# Substitutions in a nanobody modelled against an antibiotic biosynthesis monooxygenase

The binder covered a largely helical surface of an antibiotic biosynthesis monooxygenase from an Actinomycetota bacterium. Two helical stretches presented leucine side chains among charged and polar neighbours, and a loop leading into a strand offered exposed backbone groups. All structures and effects described here came from structure prediction, and no binding was measured.

Target sequence: MIVEHALFTIRAGSEADFEAAFEQARLVIATSQGFGSLNLSRCIETPEQYLLLVEWDTLEDHTVGFRESELFVEWRRILSPYFDSLPEVTHFTPLTRS

Starting nanobody (VHH) sequence: QVQLQESGGGLVQPGGSLRLSCAASGDISSIYAMGWYRQSPGKQRELVATIKRNGKADHVYSVKGRFTISRENAKNAWYLQMNSLKPEDTGVYYCHAVSRRGKKSWGQGTQVTVSS

Predicted complex (target, then binder):
Amino acid sequence: MIVEHALFTIRAGSEADFEAAFEQARLVIATSQGFGSLNLSRCIETPEQYLLLVEWDTLEDHTVGFRESELFVEWRRILSPYFDSLPEVTHFTPLTRS
Amino acid sequence: QVQLQESGGGLVQPGGSLRLSCAASGDISSIYAMGWYRQSPGKQRELVATIKRNGKADHVYSVKGRFTISRENAKNAWYLQMNSLKPEDTGVYYCHAVSRRGKKSWGQGTQVTVSS
Repeated sequence: MIVEHALFTIRAGSEADFEAAFEQARLVIATSQGFGSLNLSRCIETPEQYLLLVEWDTLEDHTVGFRESELFVEWRRILSPYFDSLPEVTHFTPLTRS
Repeated sequence: QVQLQESGGGLVQPGGSLRLSCAASGDISSIYAMGWYRQSPGKQRELVATIKRNGKADHVYSVKGRFTISRENAKNAWYLQMNSLKPEDTGVYYCHAVSRRGKKSWGQGTQVTVSS
């Protein structure tokens, strides 16, 4: 299991519309093989920034399975109109047990 | 190849109920997740509800508590139970399947009309 860390910067004034659009997007990504769970959070200090954390079974489930699929095309169609800049995406191996 | 056939659409009064059915045939083993999209007049097609092969279901907020997706493995079918219908729910409903590699398959659609 790995964690995707995605930081979104949303165009000013589009935050509510982005949050509404994310309701569609979260169902899309949830149908991808290897998807575990997600959490979307809004930055308190910088309210146009959002943190998405996604649990995947493997790195390749995200970087290949999802990113190279028709699901990712739909994901981008739903969300990209609200981005001020390209999302910053990194991946983490959890080190904490139980 | 996966083939999908919807049924159960129709005309209903506000507050009424409908149950949509989707039957799958062909390469059933390739299906990882299934769901329902809808397209209202003049709008883009939107995802309404999904259910994974493991039974985990999810719904968009606007239909949560009113719509319930379910599956019946013995019949290779899944359903959308729609309660407390509103005029805003009017549209063409498409059943939809996702393969393990994220490829989508679509039904031809069934009309749902909610009007007084």

Residues are numbered sequentially along each chain, without an antibody numbering scheme. Every substitution was made in the binder, and each variant was compared with its parent, the best design up to that point.

In the starting model, the binder's CDR1 lay against target Thr31, Ser32 and Gln33. CDR2 and nearby framework residues covered target Arg26, Leu27 and Val28, while CDR3 reached across to Glu70, Leu71 and Glu74 on the second helical stretch.

## CDR1 and CDR2 along the Arg26–Gly36 segment

As a result of Y32R, T50L, K56D and D58E, much of the predicted affinity for the target was lost. In the parent, binder Tyr32 had rested on target Thr31, Ser32 and Gln33, and binder Thr50 on Leu27 and Thr31. Binder Lys56 had grazed Gly36, and Asp58 had formed a salt bridge with target Arg26. The variant could not be placed reliably on the target, so the loss could not be traced to one substitution.

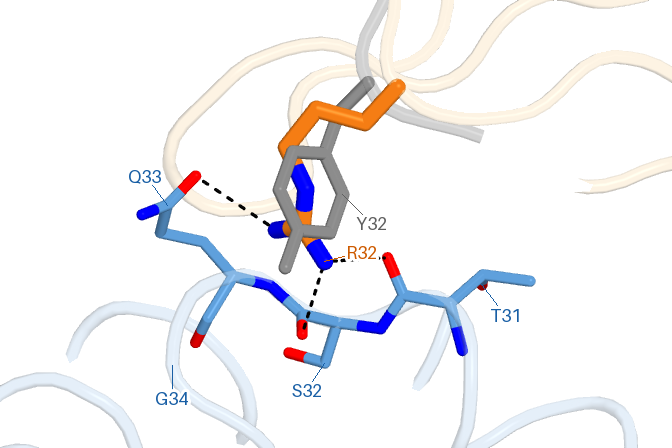
Y32R is shown near target Thr31, Ser32 and Gln33, with the old side chain in gray, the new one in orange and target residues in blue. Only one of the repeated predictions is pictured each time, with dashes for its possible hydrogen bonds; the text follows the consensus of the predictions, so the two can differ.

Once R53K was introduced into CDR2, the nanobody was predicted to be neither a tighter nor a weaker binder. Neither arginine nor lysine made a consistent target contact here, and the exchange preserved the positive charge. The starting design remained the parent.

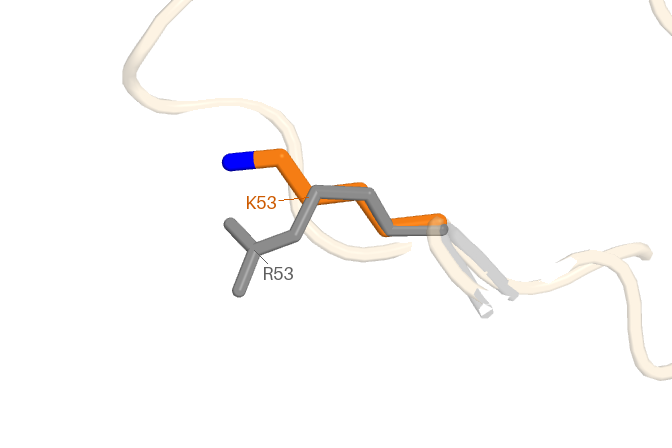
R53K is shown with no target residue close enough to be drawn.

When Y32N, K56R, D58E and S99D were engineered into the binder, the target was predicted to find it a tighter partner. Binder Asn32 replaced the tyrosine's packing with a hydrogen bond to the backbone of target Thr31, and Arg56 bonded to the backbone of Gly36, which lysine had only brushed. Binder Glu58 kept the Arg26 salt bridge, while position 99 in CDR3 made no regular contact before or after.

Elsewhere, binder Val60 and Tyr61 settled on target Glu23 and Arg101 made a backbone bond with Glu70, although hydrogen bonds to target Arg77 and Ala30 were lost. The new bonds from positions 32 and 56 may have helped by satisfying exposed backbone carbonyls, but no substitution was tested alone. All four were carried forward.

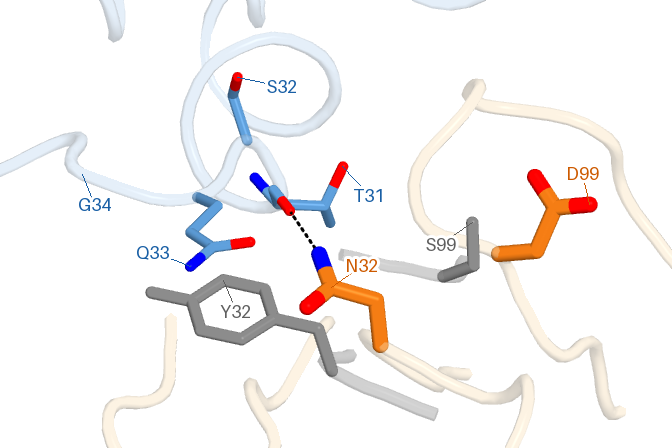
Y32N and S99D are shown with target Thr31, Ser32, Gln33 and Gly34.

Introduced into this parent, K52W, R56T, H59Q and R101N produced a large loss in predicted binding. All four original residues had made hydrogen bonds: binder Lys52 and Arg56 to the backbone of target Phe35 and Gly36, and binder His59 and Arg101 through their own backbones to Arg26 and Glu70. No dependable model of the complex emerged. A bulky tryptophan and a short threonine might have been poor replacements for long, flexible donors, but their separate effects were unknown.

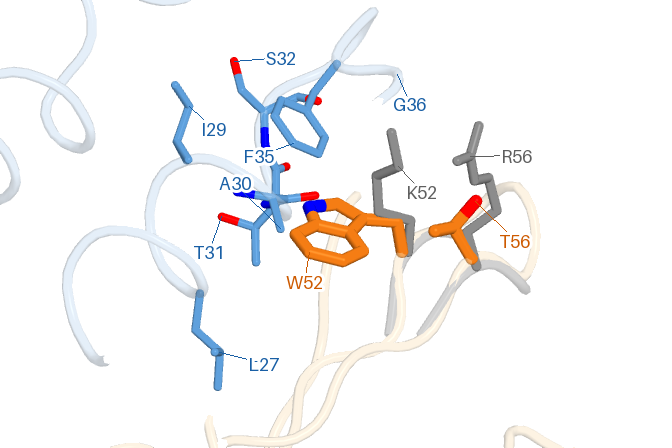
K52W and R56T are shown laid onto the parent's pose, near target Ala30, Thr31, Ser32, Phe35 and Gly36.

## CDR3 at Leu71 and Glu74, and residues across the interface

With K104F, the binder was predicted to hold the target more firmly. In the parent, binder Lys104 had formed a salt bridge with target Glu74. Phenylalanine instead lay against Leu71 and Glu74 and made a backbone hydrogen bond to Glu70. Binder framework residues joined in: Arg45 took over the Glu74 salt bridge, Tyr37 packed against the same glutamate, and Gln44 regained its bond to target Arg77.

The backbone-directed bonds of binder Lys52, Arg56 and Arg101 to Phe35, Gly36 and Glu70 were lost. The ring probably more than compensated by covering the nonpolar leucine while leaving the glutamate's charge to another partner. This variant became the parent.

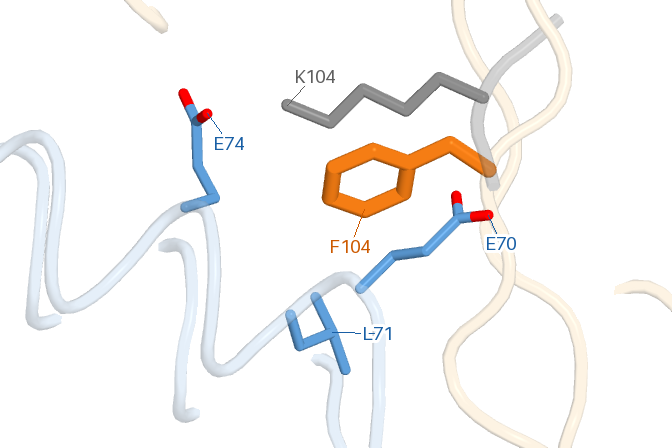
K104F is shown with target Glu70, Leu71 and Glu74.

Judged against that parent, N32S, R100I, G102Y and F104S conferred greatly diminished binding in the prediction, which yielded no trustworthy pose. Binder Asn32 had bonded to the target Thr31 backbone, Arg100 had only skimmed Gln33, and Gly102 had paired its backbone with those of Glu70 and Leu71. A tyrosine could have crowded that close approach, and serine at 104 could not have covered Leu71 as the ring did. Either explanation remained an inference.

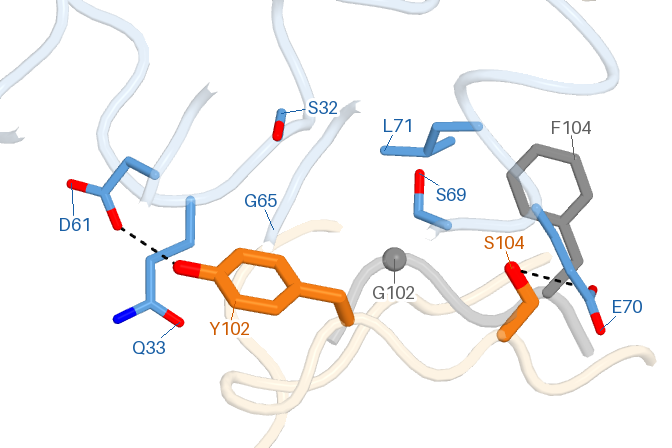
G102Y and F104S are shown near target Ser69, Glu70 and Leu71.

As a result of N32T, T50S, K52H and F104R, predicted affinity was lost. Binder Thr32 bonded to target Gln33 instead of Thr31, and Ser50 kept only a light touch on Leu27 and Thr31. Binder His52 exchanged the lysine's Ala30 contacts for ones with Thr31 and Ser32. Arg104 still lay on Leu71 and formed a salt bridge with Glu70, but the contacts of binder Tyr37 and Arg45 with Glu74 disappeared. Their loss and the thinner packing at position 50 may have outweighed the new ion pair.

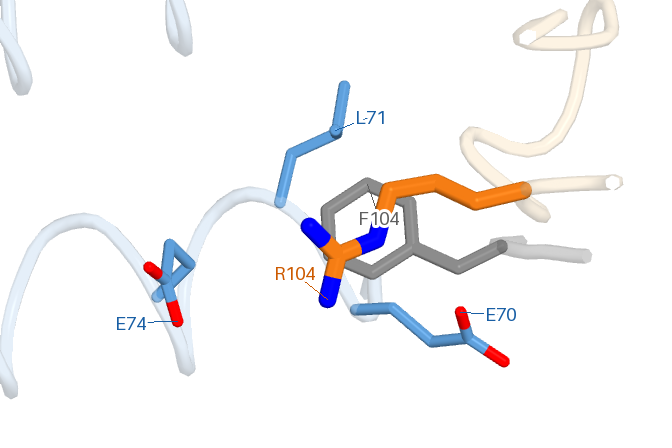
F104R is shown with target Glu70, Leu71 and Glu74.

Once N32Y and F104M were introduced, the binder was modelled as about equal in strength to its parent. The restored Tyr32 lay on target Thr31 and Gln33 in place of the asparagine's hydrogen bond. Binder Met104 kept the backbone bond to Glu70 and packed against Glu70 and Leu71, though no longer against Glu74. Unless the two effects cancelled, a flexible nonpolar side chain could stand in for the ring. Neither substitution was kept.

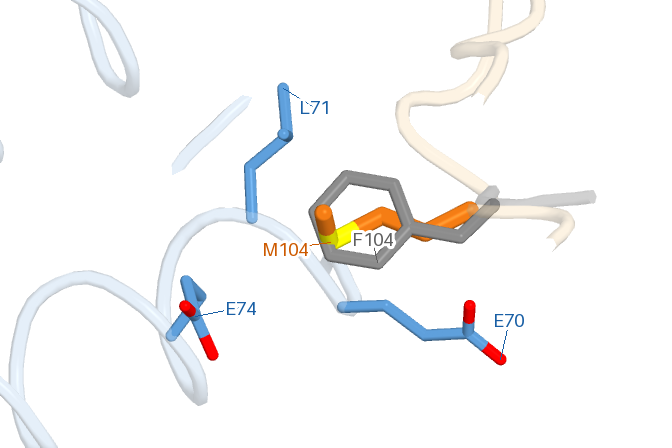
F104M is shown with target Glu70, Leu71 and Glu74.

When A33Q was engineered into CDR1, the target was predicted to find the binder a looser partner. Binder Ala33 had sat against target Thr31, and glutamine preserved that contact while adding a hydrogen bond. Binder Thr50, however, lost its hold on Thr31 as Val98 moved against it. The longer side chain seemed to disturb a snug site, and the added bond did not repay the cost.

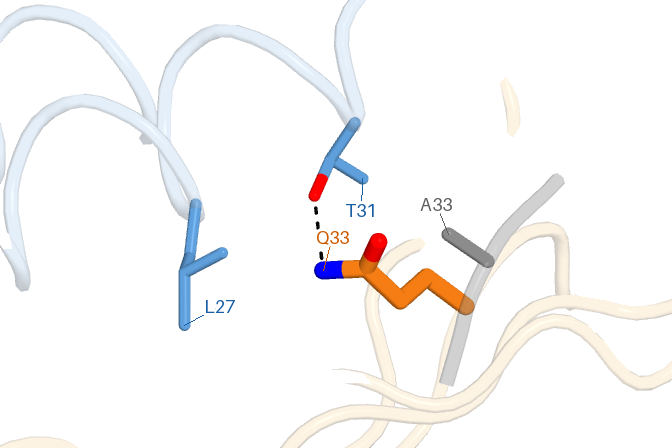
A33Q is shown with target Leu27 and Thr31.

Introduced into the parent, T50N, H59Y, V98M and F104G produced a steep fall in predicted binding and left the binder's placement uncertain. Binder Thr50 had covered target Leu27 and Thr31, His59 had made a backbone bond to Arg26, and Val98 and Phe104 had both lain on Leu71. The substitutions thus altered the packing on both leucines at once, with glycine removing a side chain altogether, and this may explain the size of the effect.

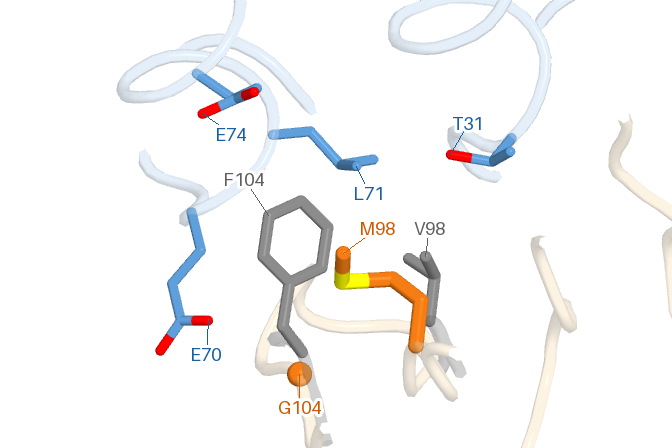
F104G and V98M are shown with target Thr31, Glu70, Leu71 and Glu74.

With N32R, A57T, E58D and F104L, the binder was expected to hold the target about as firmly as before. Binder Arg32 bonded to the backbone of target Ser32 as well as Thr31, position 57 in CDR2 stayed out of steady contact, and Asp58 retained the Arg26 salt bridge. Leu104, like methionine, packed on Glu70 and Leu71. The result suggested that position 32 was tolerant and that position 104 accepted several large nonpolar residues. The parent was retained.

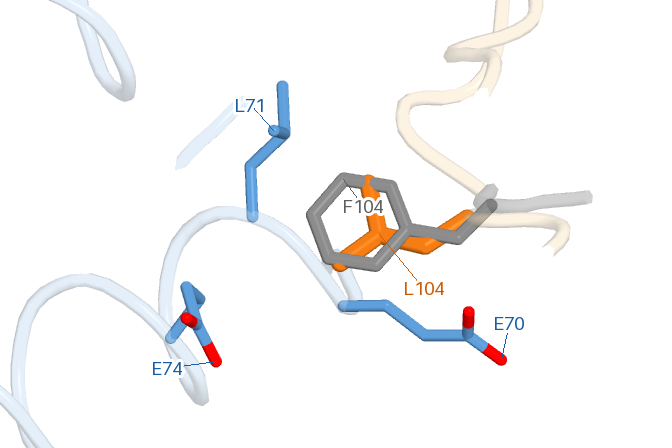
F104L is shown with target Glu70, Leu71 and Glu74.

Judged against the parent, F104Q conferred diminished predicted binding. Glutamine kept the backbone bond to target Glu70 and still touched Leu71, but it left Glu74, as did binder Tyr37 and Arg45. New hydrogen bonds from binder Glu46 to Gln24 and from Lys52 to the Phe35 backbone did not make up the difference. Because this substitution stood alone, it gave direct support to the inference that nonpolar bulk suited this site better than a polar amide.

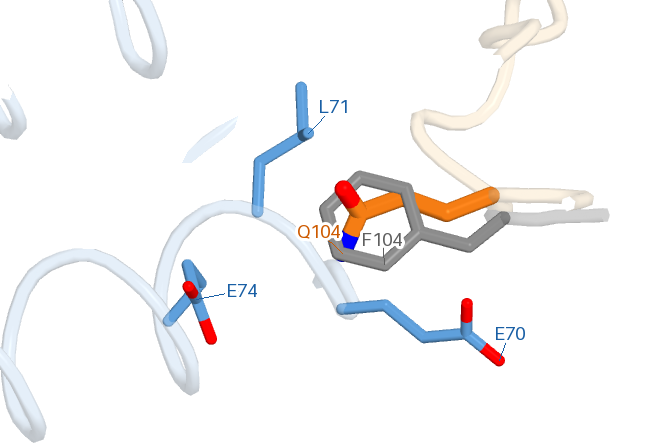
F104Q is shown with target Glu70, Leu71 and Glu74.

## CDR2 over Leu27, and the CDR1 and CDR3 flanks

As a result of T50F and E58D, predicted affinity was gained. Binder Phe50 covered target Ala30 in addition to Leu27 and Thr31, which threonine had already reached. Asp58 kept the Arg26 salt bridge but gave up its contact with Leu27. Binder Lys52 bonded to the Ser32 backbone and Arg56 recovered its bond to Gly36, while Leu47 lost a backbone bond to target Gln24.

Fuller burial of this small nonpolar patch was the likelier cause, since E58D had already appeared in a neutral variant, but T50F was not tested alone. Both substitutions were carried forward.

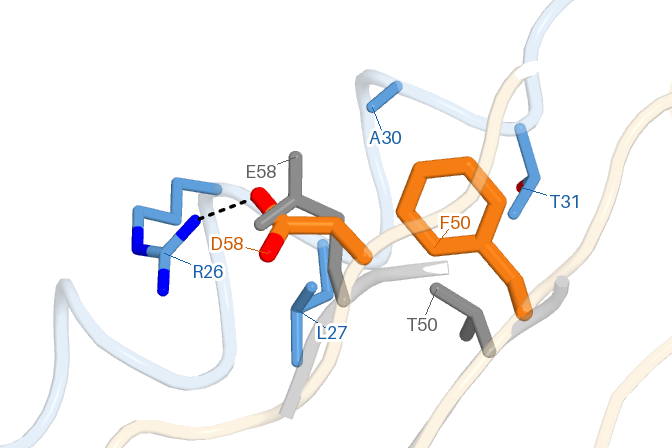
T50F and E58D are shown with target Arg26, Leu27, Ala30 and Thr31.

Once A33L and G102Y were introduced, the nanobody was predicted to be a much weaker binder, and no convincing complex was obtained. In the parent, binder Ala33 had fitted against target Thr31 and Gly102 had made a backbone-to-backbone bond with Glu70. Both substitutions put bulk where a very small residue had closely approached the target. Crowding would agree with the earlier variants at these positions, although the two contributions could not be separated.

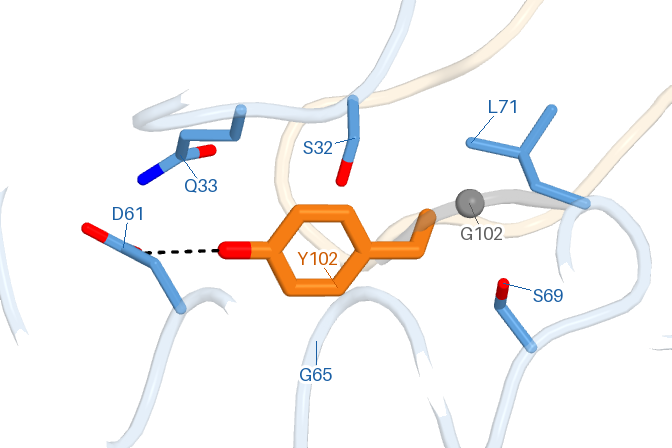
G102Y is shown near target Gln33, Gly65, Ser69 and Leu71.

When F50Y and K103P were engineered into the binder, the target was predicted to find it a looser partner. Binder Tyr50 covered the same three residues as phenylalanine, so its contacts did not explain the decline. Pro103 lost the lysine's faint contact with target Glu70, and binder Tyr37 and Arg45 again disengaged from Glu74. Proline may have reshaped CDR3 beside Phe104, though a penalty from the tyrosine hydroxyl could not be excluded.

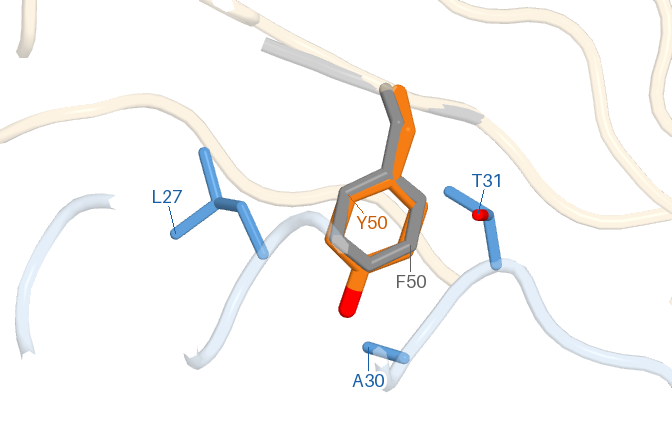
F50Y is shown with target Leu27, Ala30 and Thr31.

Introduced into the parent, F50H and R56T produced a loss in predicted binding. Binder His50 bonded to the backbone of target Leu27 and still touched Thr31, but no longer covered Ala30. Thr56 made neither of the arginine's contacts with Phe35 and Gly36, and binder Lys52 lost its contacts with Thr31 and Ser32. The smaller, more polar ring and the shorter reach at position 56 could each have contributed.

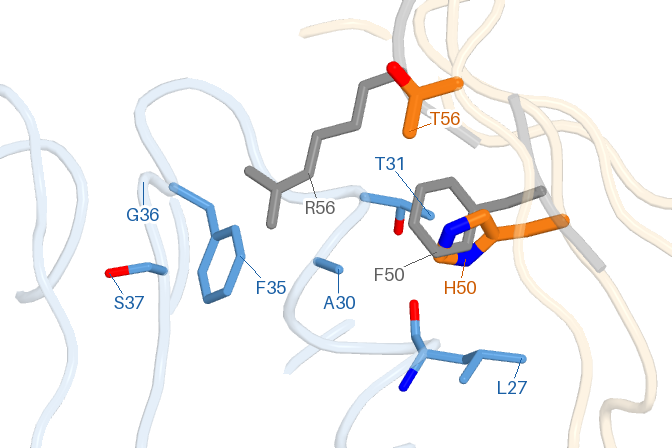
F50H and R56T are shown with target Leu27, Ala30, Thr31, Phe35 and Gly36.

## The complete interface

The best design was the one obtained with T50F and E58D. It differed from the start by Y32N, T50F, K56R, S99D and K104F, position 58 having returned to aspartate. It was predicted to bind far better than the starting nanobody, and its interface was modelled with confidence.

Final sequence: QVQLQESGGGLVQPGGSLRLSCAASGDISSINAMGWYRQSPGKQRELVAFIKRNGRADHVYSVKGRFTISRENAKNAWYLQMNSLKPEDTGVYYCHAVDRRGKFSWGQGTQVTVSS

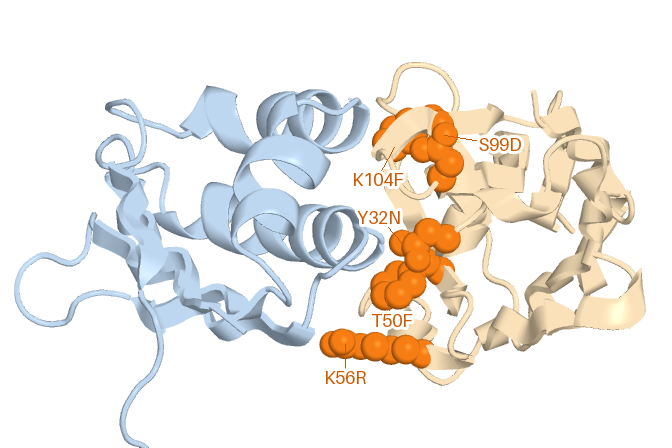
The whole final complex is shown with the target in pale blue, the binder in pale orange and the side chains that differ from the start as orange spheres.

The predictions favored nonpolar cover over both target leucines. Phenylalanine at binder position 50, beside framework Leu47, suited the patch formed by Leu27, Ala30 and Thr31. Phenylalanine at 104, beside Val98, suited Leu71, with methionine and leucine as plausible alternatives.

Around these patches, the favored designs paired an acidic residue at binder position 58 with target Arg26, and binder Tyr37 and Arg45 with Glu74. Long donors, Lys52 and Arg56, reached the target backbone between Ala30 and Gly36. Position 32 appeared to accept varied side chains, and position 53 accepted either lysine or arginine.

The models argued against enlarging binder Ala33 and against polar or very small residues at 104. Less certainly, because these changes came only in combinations, they disfavored enlarging Gly102, shortening Arg56, placing proline at 103 or making position 50 more polar. An added hydrogen bond or salt bridge did not by itself improve predicted binding when nearby packing was given up.